# Nanobody design against a MazG catalytic core domain

The target was the putative catalytic core domain of a MazG NTP pyrophosphohydrolase from Micromonosporaceae: MDETIWTRVRTARGWLDAANGTGEAELTCRMLKLTEEAGEVAGAWIGFLGQNPRKGVTHTRADVAAELADVAFTALVAIESLGLDARKVLGDCAGKVAGRLDPPAEGEVRRRAD

The starting binder was a nanobody (VHH): EVQLVESGGGLVQPGRSLTLSCAASGSDGSIRSMGWYRQAPGKQRELVAAIFRGLIVYADSVKGRFTISRDNAKNSIYLQMNSLRPEDTALYYCARWGKLLQLPQYWGQGTQVTVSS

Predicted complex (target, then binder):
Amino acid sequence: MDETIWTRVRTARGWLDAANGTGEAELTCRMLKLTEEAGEVAGAWIGFLGQNPRKGVTHTRADVAAELADVAFTALVAIESLGLDARKVLGDCAGKVAGRLDPPAEGEVRRRAD
Amino acid sequence: EVQLVESGGGLVQPGRSLTLSCAASGSDGSIRSMGWYRQAPGKQRELVAAIFRGLIVYADSVKGRFTISRDNAKNSIYLQMNSLRPEDTALYYCARWGKLLQLPQYWGQGTQVTVSS
């Protein structure tokens, strides 16, 4: 994994902590922002498909990818805000997915569950 | 560009009520999270209340006394402040979150609320 991504996530969390503190209301805002970012993905996808007849095509594939990246970055900052290592938490998630996609060979023990 | 215009501040006695209003205008086109912050002299700006897609957050110091609401058709939010106390005295800012940041990107000029005998 690119170390720059994880450094940027930690830096963003640190900046937010310095600007707004880490009280329950602030942490709640960080969690709830994710719902807004998910809505932006939906809006961008509809705009890419041109499904609003009044507006037509309003977004590119790159715009959709950028909205998805915003969701991912927001989630990683939120994990760090819980006092957890976002890299480890995401890695554990990826390990679970890999276990579900690569069925164990006959007679072998499955990968360690996360 | 988004612009925020607050109104409704003033001088009131303890125990009384005020309603703040904030109208948002601009070409963003999306419904963004909005909220109220306040800053008392010599203190850091603090969150009072915010709305994220119908989910609401309050600072502990105002729970049960303040109510935030939103009128999407008017692109406006409101703060009903009941049972006002002298420690609620502050400059109240309307705030709107931007696209890329987990902090509010747009701020109004603020409306003063003063609670004193």
């Amino acid at each position: 994994m690119d170390e720059t991504i994880w450094t940027r996530v930690r830096t963003a969390r640190g900046w937010l902590d310095a600007a707004n503190g880490t009280g329950e209301a602030e942490l709640t805002c960080r969690m709830l922002k994710l719902t807004e970012e998910a809505g932006e993905v939906a809006g961008a996808w509809i705009g890419f498909l041109g499904q609003n007849p009044r507006k037509g095509v309003t977004h590119t594939r790159a715009d959709v990818a950028a909205e998805l990246a915003d969701v991912a970055f927001t989630a990683l900052v939120a994990i760090e805000s819980l006092g957890l290592d976002a890299r480890k938490v995401l890695g554990d998630c990826a390990g679970k997915v890999a276990g579900r996609l690569d069925p164990p060979a006959e007679g072998e023990v499955r990968r360690r569950a996360d | 560009e988004v612009q925020l215009v607050e109104s409704g501040g003033g001088l009131v006695q303890p125990g009384r009520s005020l309603t703040l209003s904030c109208a948002a205008s601009g070409s963003d086109g999306s419904i963004r999270s909005m909220g109220w912050y306040r800053q008392a002299p010599g203190k850091q700006r603090e969150l009072v209340a915010a709305i994220f897609r119908g989910l609401i957050v309050y600072a502990d110091s105002v729970k049960g006394r303040f109510t935030i609401s939103r009128d999407n058709a008017k692109n406006s939010i409101y703060l009903q402040m009941n049972s006002l106390r002298p420690e609620d005295t502050a400059l109240y800012y309307c705030a709107r979150w931007g696209k890329l940041l987990q902090l509010p990107q747009y701020w109004g000029q603020g409306t003063q609320v003063t609670v004193s005998s």

The target site was mostly helical, combining hydrophobic residues (Trp15, Leu16, Cys29, Leu32, Phe73, Val77) with Lys33 and many acidic ones, including Glu36, Glu40, Glu67 and Asp70. All structures and binding effects here were predicted by computation, and none was measured. Numbering is sequential along each chain, with no antibody scheme, and residues belong to the binder unless assigned to the target. Each trial was compared with the parent, the best design at that point.

Trial 1. Phe52Leu/Arg53Gly/Gln102Arg/Leu103Gly altered CDR2 and CDR3 of the starting design, whose placement on the target was uncertain. The variant underperformed in silico and was dropped. It could not be placed reliably either, so contacts offered no explanation.

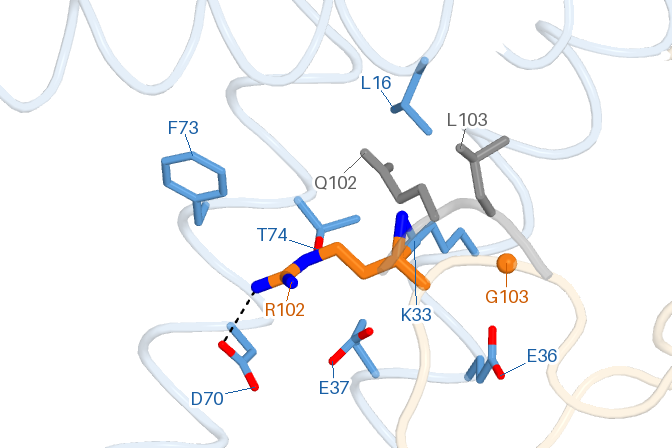
Gln102Arg/Leu103Gly with target Lys33, Asp70 and Phe73; old side chains are gray, new ones orange and target residues blue. These views use one predicted model apiece and draw its polar contacts as dashes; the description keeps to bonds found in a majority of the models.

Trial 2. Phe52Leu/Trp97Ile/Leu101Ser shrank one CDR2 and two CDR3 side chains whose contacts were undefined. The set was expected to enhance affinity greatly, and the variant became the parent. Leu52 lay against target Cys29 and Leu32, Ile97 met target Cys29, and Ser101 hydrogen-bonded to target Asp70. Less bulk may have let the loops settle against the helices, with a hydroxyl suiting the carboxylate, but no single edit could be credited.

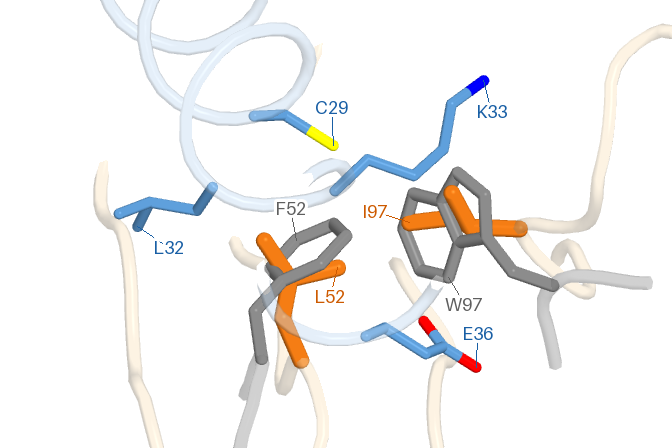
Phe52Leu/Trp97Ile with target Cys29, Leu32, Lys33 and Glu36.

Trial 3. Arg53Tyr/Leu100Ile/Ser101Leu replaced the arginine against target Glu36, the CDR3 leucine among target Leu16, Phe73, Thr74 and Val77, and the serine bonded to target Asp70. The combination was predicted to be very harmful. No dependable binding geometry emerged, possibly because two target acids lost complementary partners.

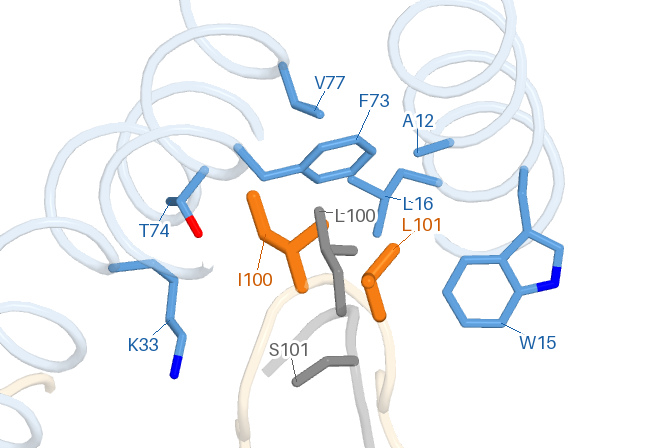
Leu100Ile/Ser101Leu with target Leu16, Phe73, Thr74 and Val77.

Trial 4. In Gly29Ala/Leu52Glu/Leu55Ile/Gln105Asn, both CDR2 leucines had touched target Leu32, Gln105 had grazed target Asn20, and Gly29 in CDR1 had lacked a lasting partner. The result was computed to be strongly unfavorable. Placement became uncertain, and a carboxylate at 52 plausibly suited the hydrophobic patch poorly.

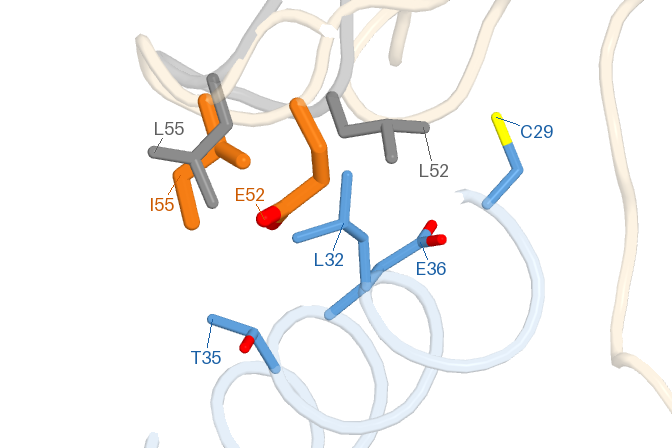
Leu52Glu/Leu55Ile with target Cys29, Leu32 and Glu36.

Trial 5. Arg53Tyr/Gly98Ala/Ser101Leu/Pro104Asn changed the partners of target Glu36 and Asp70, a CDR3 glycine whose backbone hydrogen-bonded to target Lys33, and a proline without stable contacts. This variant badly underperformed the parent in silico. Its interface was unresolved; losing the serine hydroxyl and reshaping CDR3 may both have contributed.

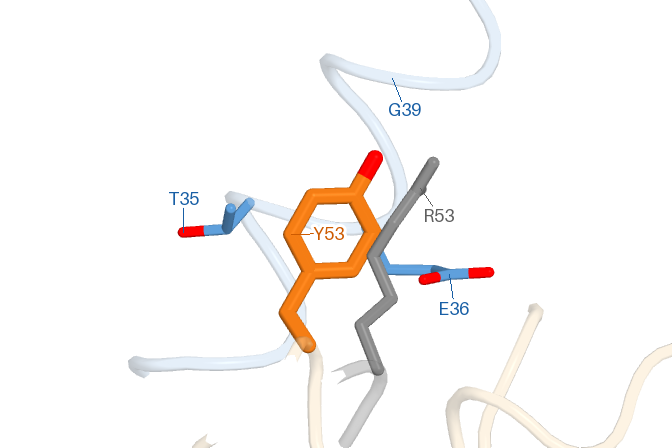
Arg53Tyr with target Thr35, Glu36 and Gly39.

Trial 6. Arg53Tyr/Ile97Phe/Gly98Ala edited residues touching target Glu36, Cys29 and Lys33, respectively. It was expected to reduce affinity sharply. The binder had no reliable orientation, so crowding from the larger residues at 97 and 98 remained only a guess.

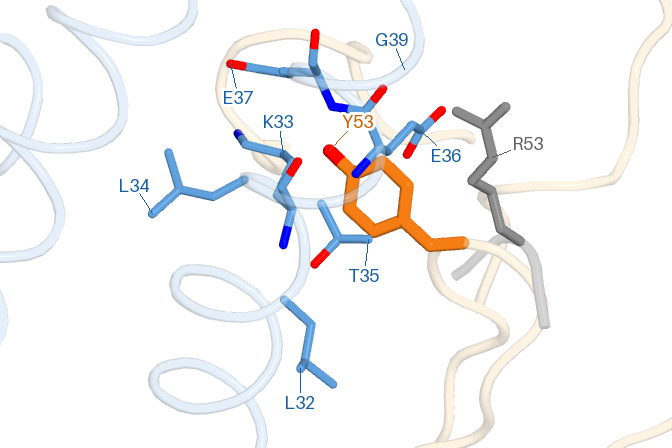
Arg53Tyr, laid onto the parent's pose, with target Leu32, Lys33 and Glu36.

Trial 7. Ser33Lys/Lys99Arg/Leu100Tyr replaced a CDR1 serine hydrogen-bonded to target Glu36, the CDR3 lysine salt-bridged to target Glu40, Glu67 and Asp70, and the leucine beside target Phe73. Together these were predicted to be severely harmful. No convincing complex formed despite the added positive charge, suggesting that fit mattered as well as charge on this acidic surface.

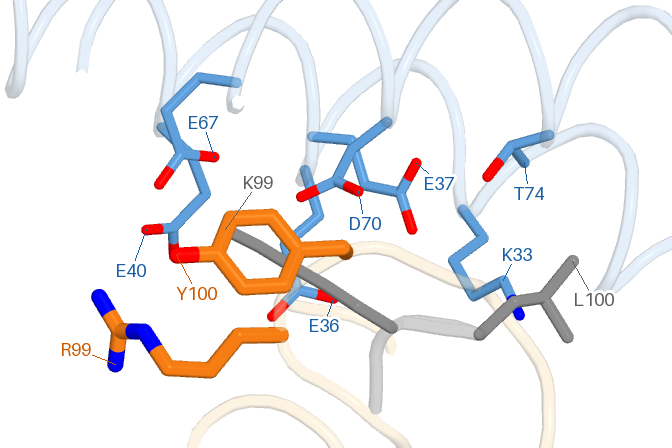
Lys99Arg/Leu100Tyr, laid onto the parent's pose, with target Glu40, Glu67 and Asp70.

Trial 8. Leu52Ile/Arg53Pro/Gly98Arg/Leu100Tyr altered CDR2 contacts with target Cys29, Leu32 and Glu36, and CDR3 contacts with target Lys33 and the Phe73 patch. The set was computed to be highly unfavorable. The binding mode was unclear; proline may have distorted CDR2, while arginine and tyrosine may have overfilled the space around CDR3.

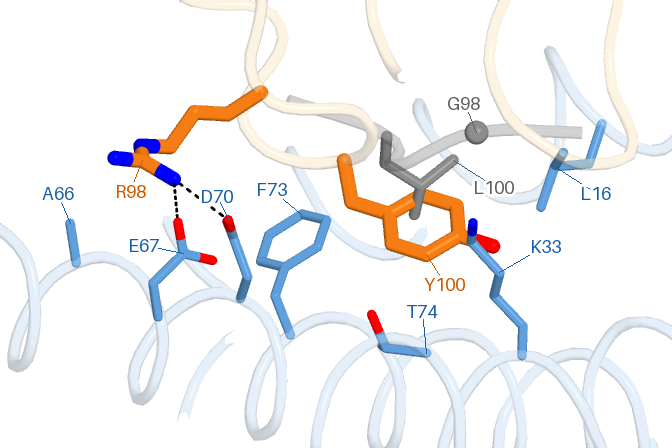
Gly98Arg/Leu100Tyr with target Leu16, Lys33, Asp70 and Phe73.

Trial 9. Leu55Phe/Ile97Thr/Gly98Leu/Ser101Thr changed the respective partners of target Leu32, Cys29, Lys33 and Asp70. In silico, it underperformed by a wide margin. Phe55 and Thr101 preserved their positions' contacts, while Thr97 took over the backbone bond to target Lys33, which Leu98 only brushed. Val57 reached target Cys29, but Tyr37 lost its hydrogen bond to target Glu26. Bulk at 98 and lost hydrophobic packing at 97 may have shifted the binder.

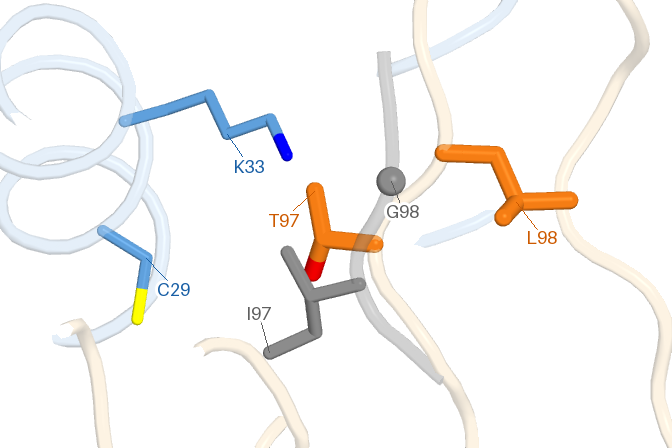
Ile97Thr/Gly98Leu with target Cys29 and Lys33.

Trial 10. Arg53Tyr/Ile97Pro/Leu100Ile/Gln105Asn replaced residues meeting the target at Glu36, Cys29, the Phe73 patch and, faintly, Asn20. The edits were expected to reduce affinity substantially. New contacts could not be assigned, though proline may have strained the backbone at the start of CDR3.

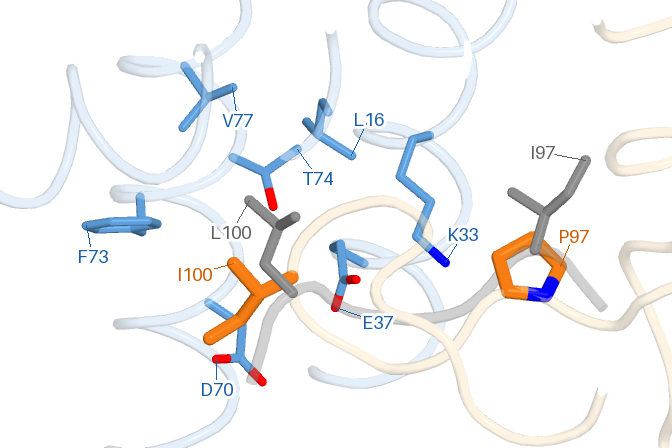
Ile97Pro/Leu100Ile with target Leu16, Lys33, Phe73 and Val77.

Trial 11. Ile97Glu/Lys99His/Ser101Tyr exchanged the isoleucine on target Cys29, the salt-bridging lysine and the serine bonded to target Asp70. This was predicted to be very harmful. The binder found no trustworthy placement. Histidine, shorter and mostly neutral, was probably a poor substitute for lysine, and glutamate added negative charge near an acidic site.

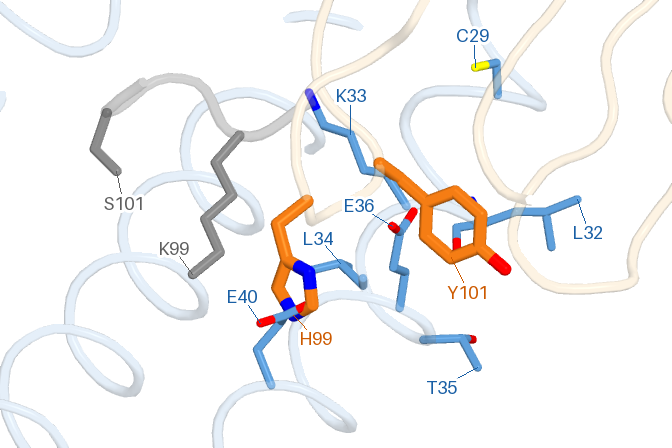
Lys99His/Ser101Tyr, laid onto the parent's pose, with target Lys33, Glu36 and Glu40.

Trial 12. Arg53Gly/Leu55Arg/Leu100Ile/Leu103Gly changed residues on target Glu36, Leu32 and the Phe73 patch, plus a CDR3 leucine with no steady partner. The variant outperformed the parent in silico and replaced it. Arg55 still lay against target Leu32, and Ile100 kept target Leu16, Phe73 and Val77, though not Thr74. Gly53 and Gly103 skimmed target Glu36 and Trp15, respectively. Target Glu36 traded its hydrogen bond with Ser33 for a salt bridge with Arg32 in CDR1. Removing Arg53 may have made room for that pairing, although the edit was not isolated.

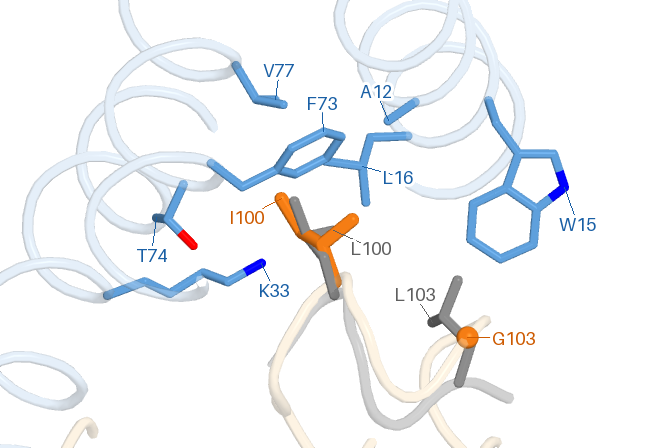
Leu100Ile/Leu103Gly with target Trp15, Leu16, Phe73 and Val77.

Trial 13. Leu52Phe/Gly53Tyr/Pro104Leu enlarged the leucine on target Cys29 and Leu32, the glycine near target Glu36, and the proline now resting on target Trp15. The change was computed to be strongly unfavorable. Phe52 additionally reached target Lys33 and Tyr53 met target Glu36, but Leu104 scarcely reached target Trp15. Arg32 lost its salt bridge as Ser33 regained its bond, and Leu47 and Val57 replaced Ile97 on target Cys29. The aromatic rings may have displaced better interactions.

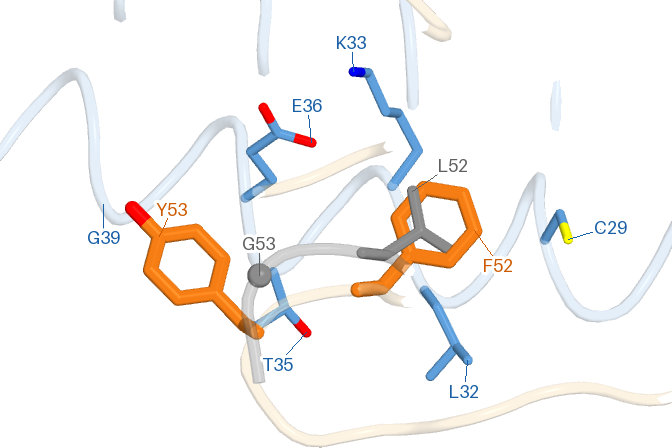
Leu52Phe/Gly53Tyr with target Cys29, Leu32, Lys33 and Glu36.

Trial 14. Arg32Asn/Gly54Asp/Ile100Leu/Ser101Leu edited the arginine bridging to target Glu36, a CDR2 glycine grazing that acid, and the partners of target Phe73 and Asp70. It was expected to reduce affinity greatly. Asn32 made only a hydrogen bond to target Glu36, Asp54 had no lasting contact, and Leu100 kept the same hydrophobic neighbors. Leu101 pressed against target Asp70 and Phe73, and Arg45 lost its bond to the backbone of target Ala19. Weaker pairing with the target's acids was a likely cost.

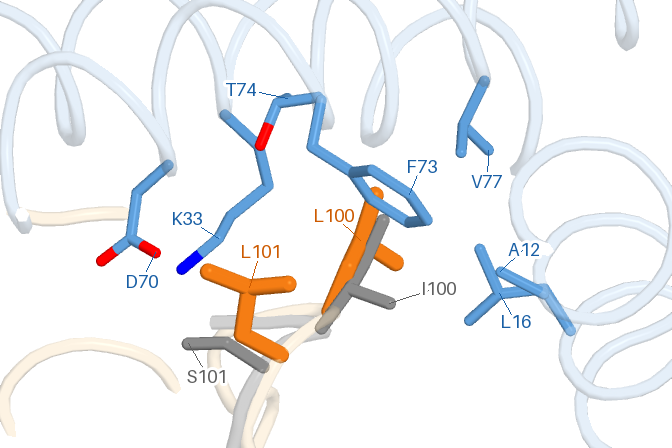
Ile100Leu/Ser101Leu with target Leu16, Asp70, Phe73 and Val77.

Trial 15. Gly54Asp/Arg55Ile/Ser101Ala/Gln105Asn replaced the glycine near target Glu36, the partners of target Leu32 and Asp70, and a glutamine brushing target Trp15 and Asn20. The variant underperformed in silico. Asp54 and Asn105 were disengaged, Ile55 hardly met target Leu32, and Ala101 touched target Phe73. New hydrogen bonds from Ser33, Ile97 and Ile100 apparently did not offset losing the Ser101 hydroxyl and the Arg32 salt bridge.

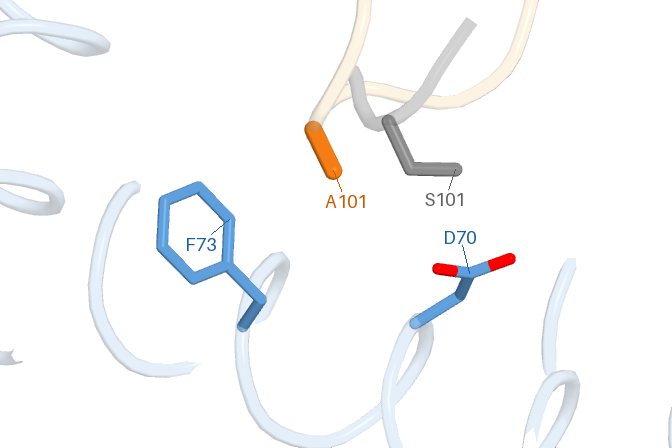
Ser101Ala with target Asp70 and Phe73.

Trial 16. Ser33Asp/Gly53Tyr/Gly54Arg/Ser101Asn changed three small residues lightly touching target Glu36, along with the serine bonded to target Asp70. The set was predicted to be highly harmful. With no credible arrangement to inspect, repulsion between Asp33 and target Glu36 and crowding in CDR2 were tentative explanations.

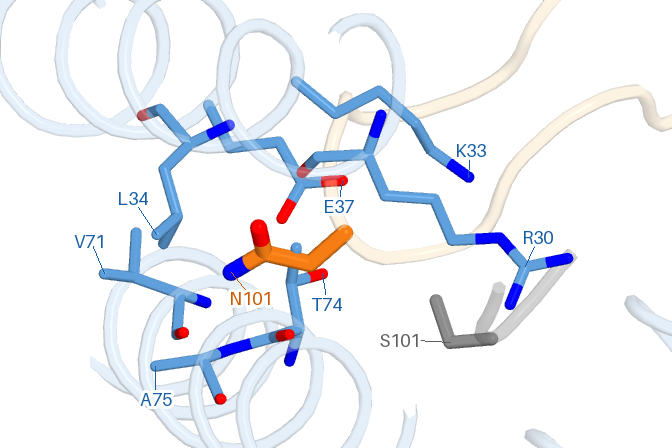
Ser101Asn, laid onto the parent's pose, with target Lys33, Glu37 and Thr74.

The best design came from trial 12 and carried Phe52Leu/Arg53Gly/Leu55Arg/Trp97Ile/Leu100Ile/Leu101Ser/Leu103Gly. It far outperformed the start in silico and had a confidently predicted interface.

Its sequence was: EVQLVESGGGLVQPGRSLTLSCAASGSDGSIRSMGWYRQAPGKQRELVAAILGGRIVYADSVKGRFTISRDNAKNSIYLQMNSLRPEDTALYYCARIGKISQGPQYWGQGTQVTVSS

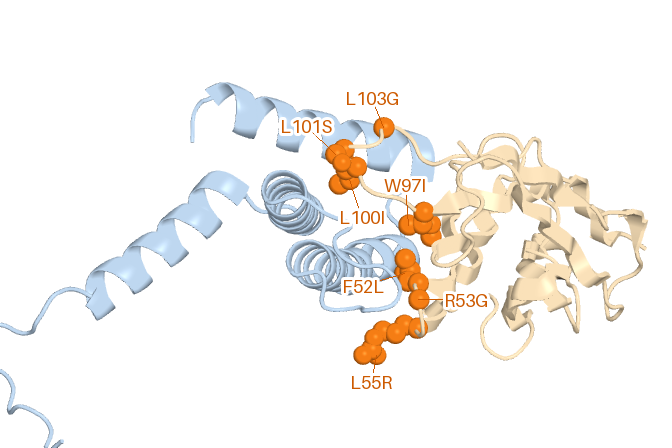
The final complex, with the target pale blue, the binder pale orange and side chains differing from the start as orange spheres.

Because edits always came in groups, preferences at single positions remained inferences. The predictions favored medium-sized aliphatic side chains on the hydrophobic patches: Leu52 and Ile97 around target Cys29, and Ile100 against target Leu16, Phe73 and Val77, where leucine also fitted. Arg55 covered target Leu32, and Pro104 covered target Trp15. For the acids, the predictions favored Lys99 among target Glu40, Glu67 and Asp70, Arg32 beside target Glu36, and the small hydroxyl side chain of Ser101 at target Asp70. Framework residues Tyr37, Gln44, Arg45, Leu47 and Val57 extended the interface, and glycine was retained at 53, 54 and 98.

The predictions disfavored combinations that put aromatics at 52, 53, 97 or 100, added acidic residues to the loops, gave position 98 a side chain, or replaced Lys99 or Ser101.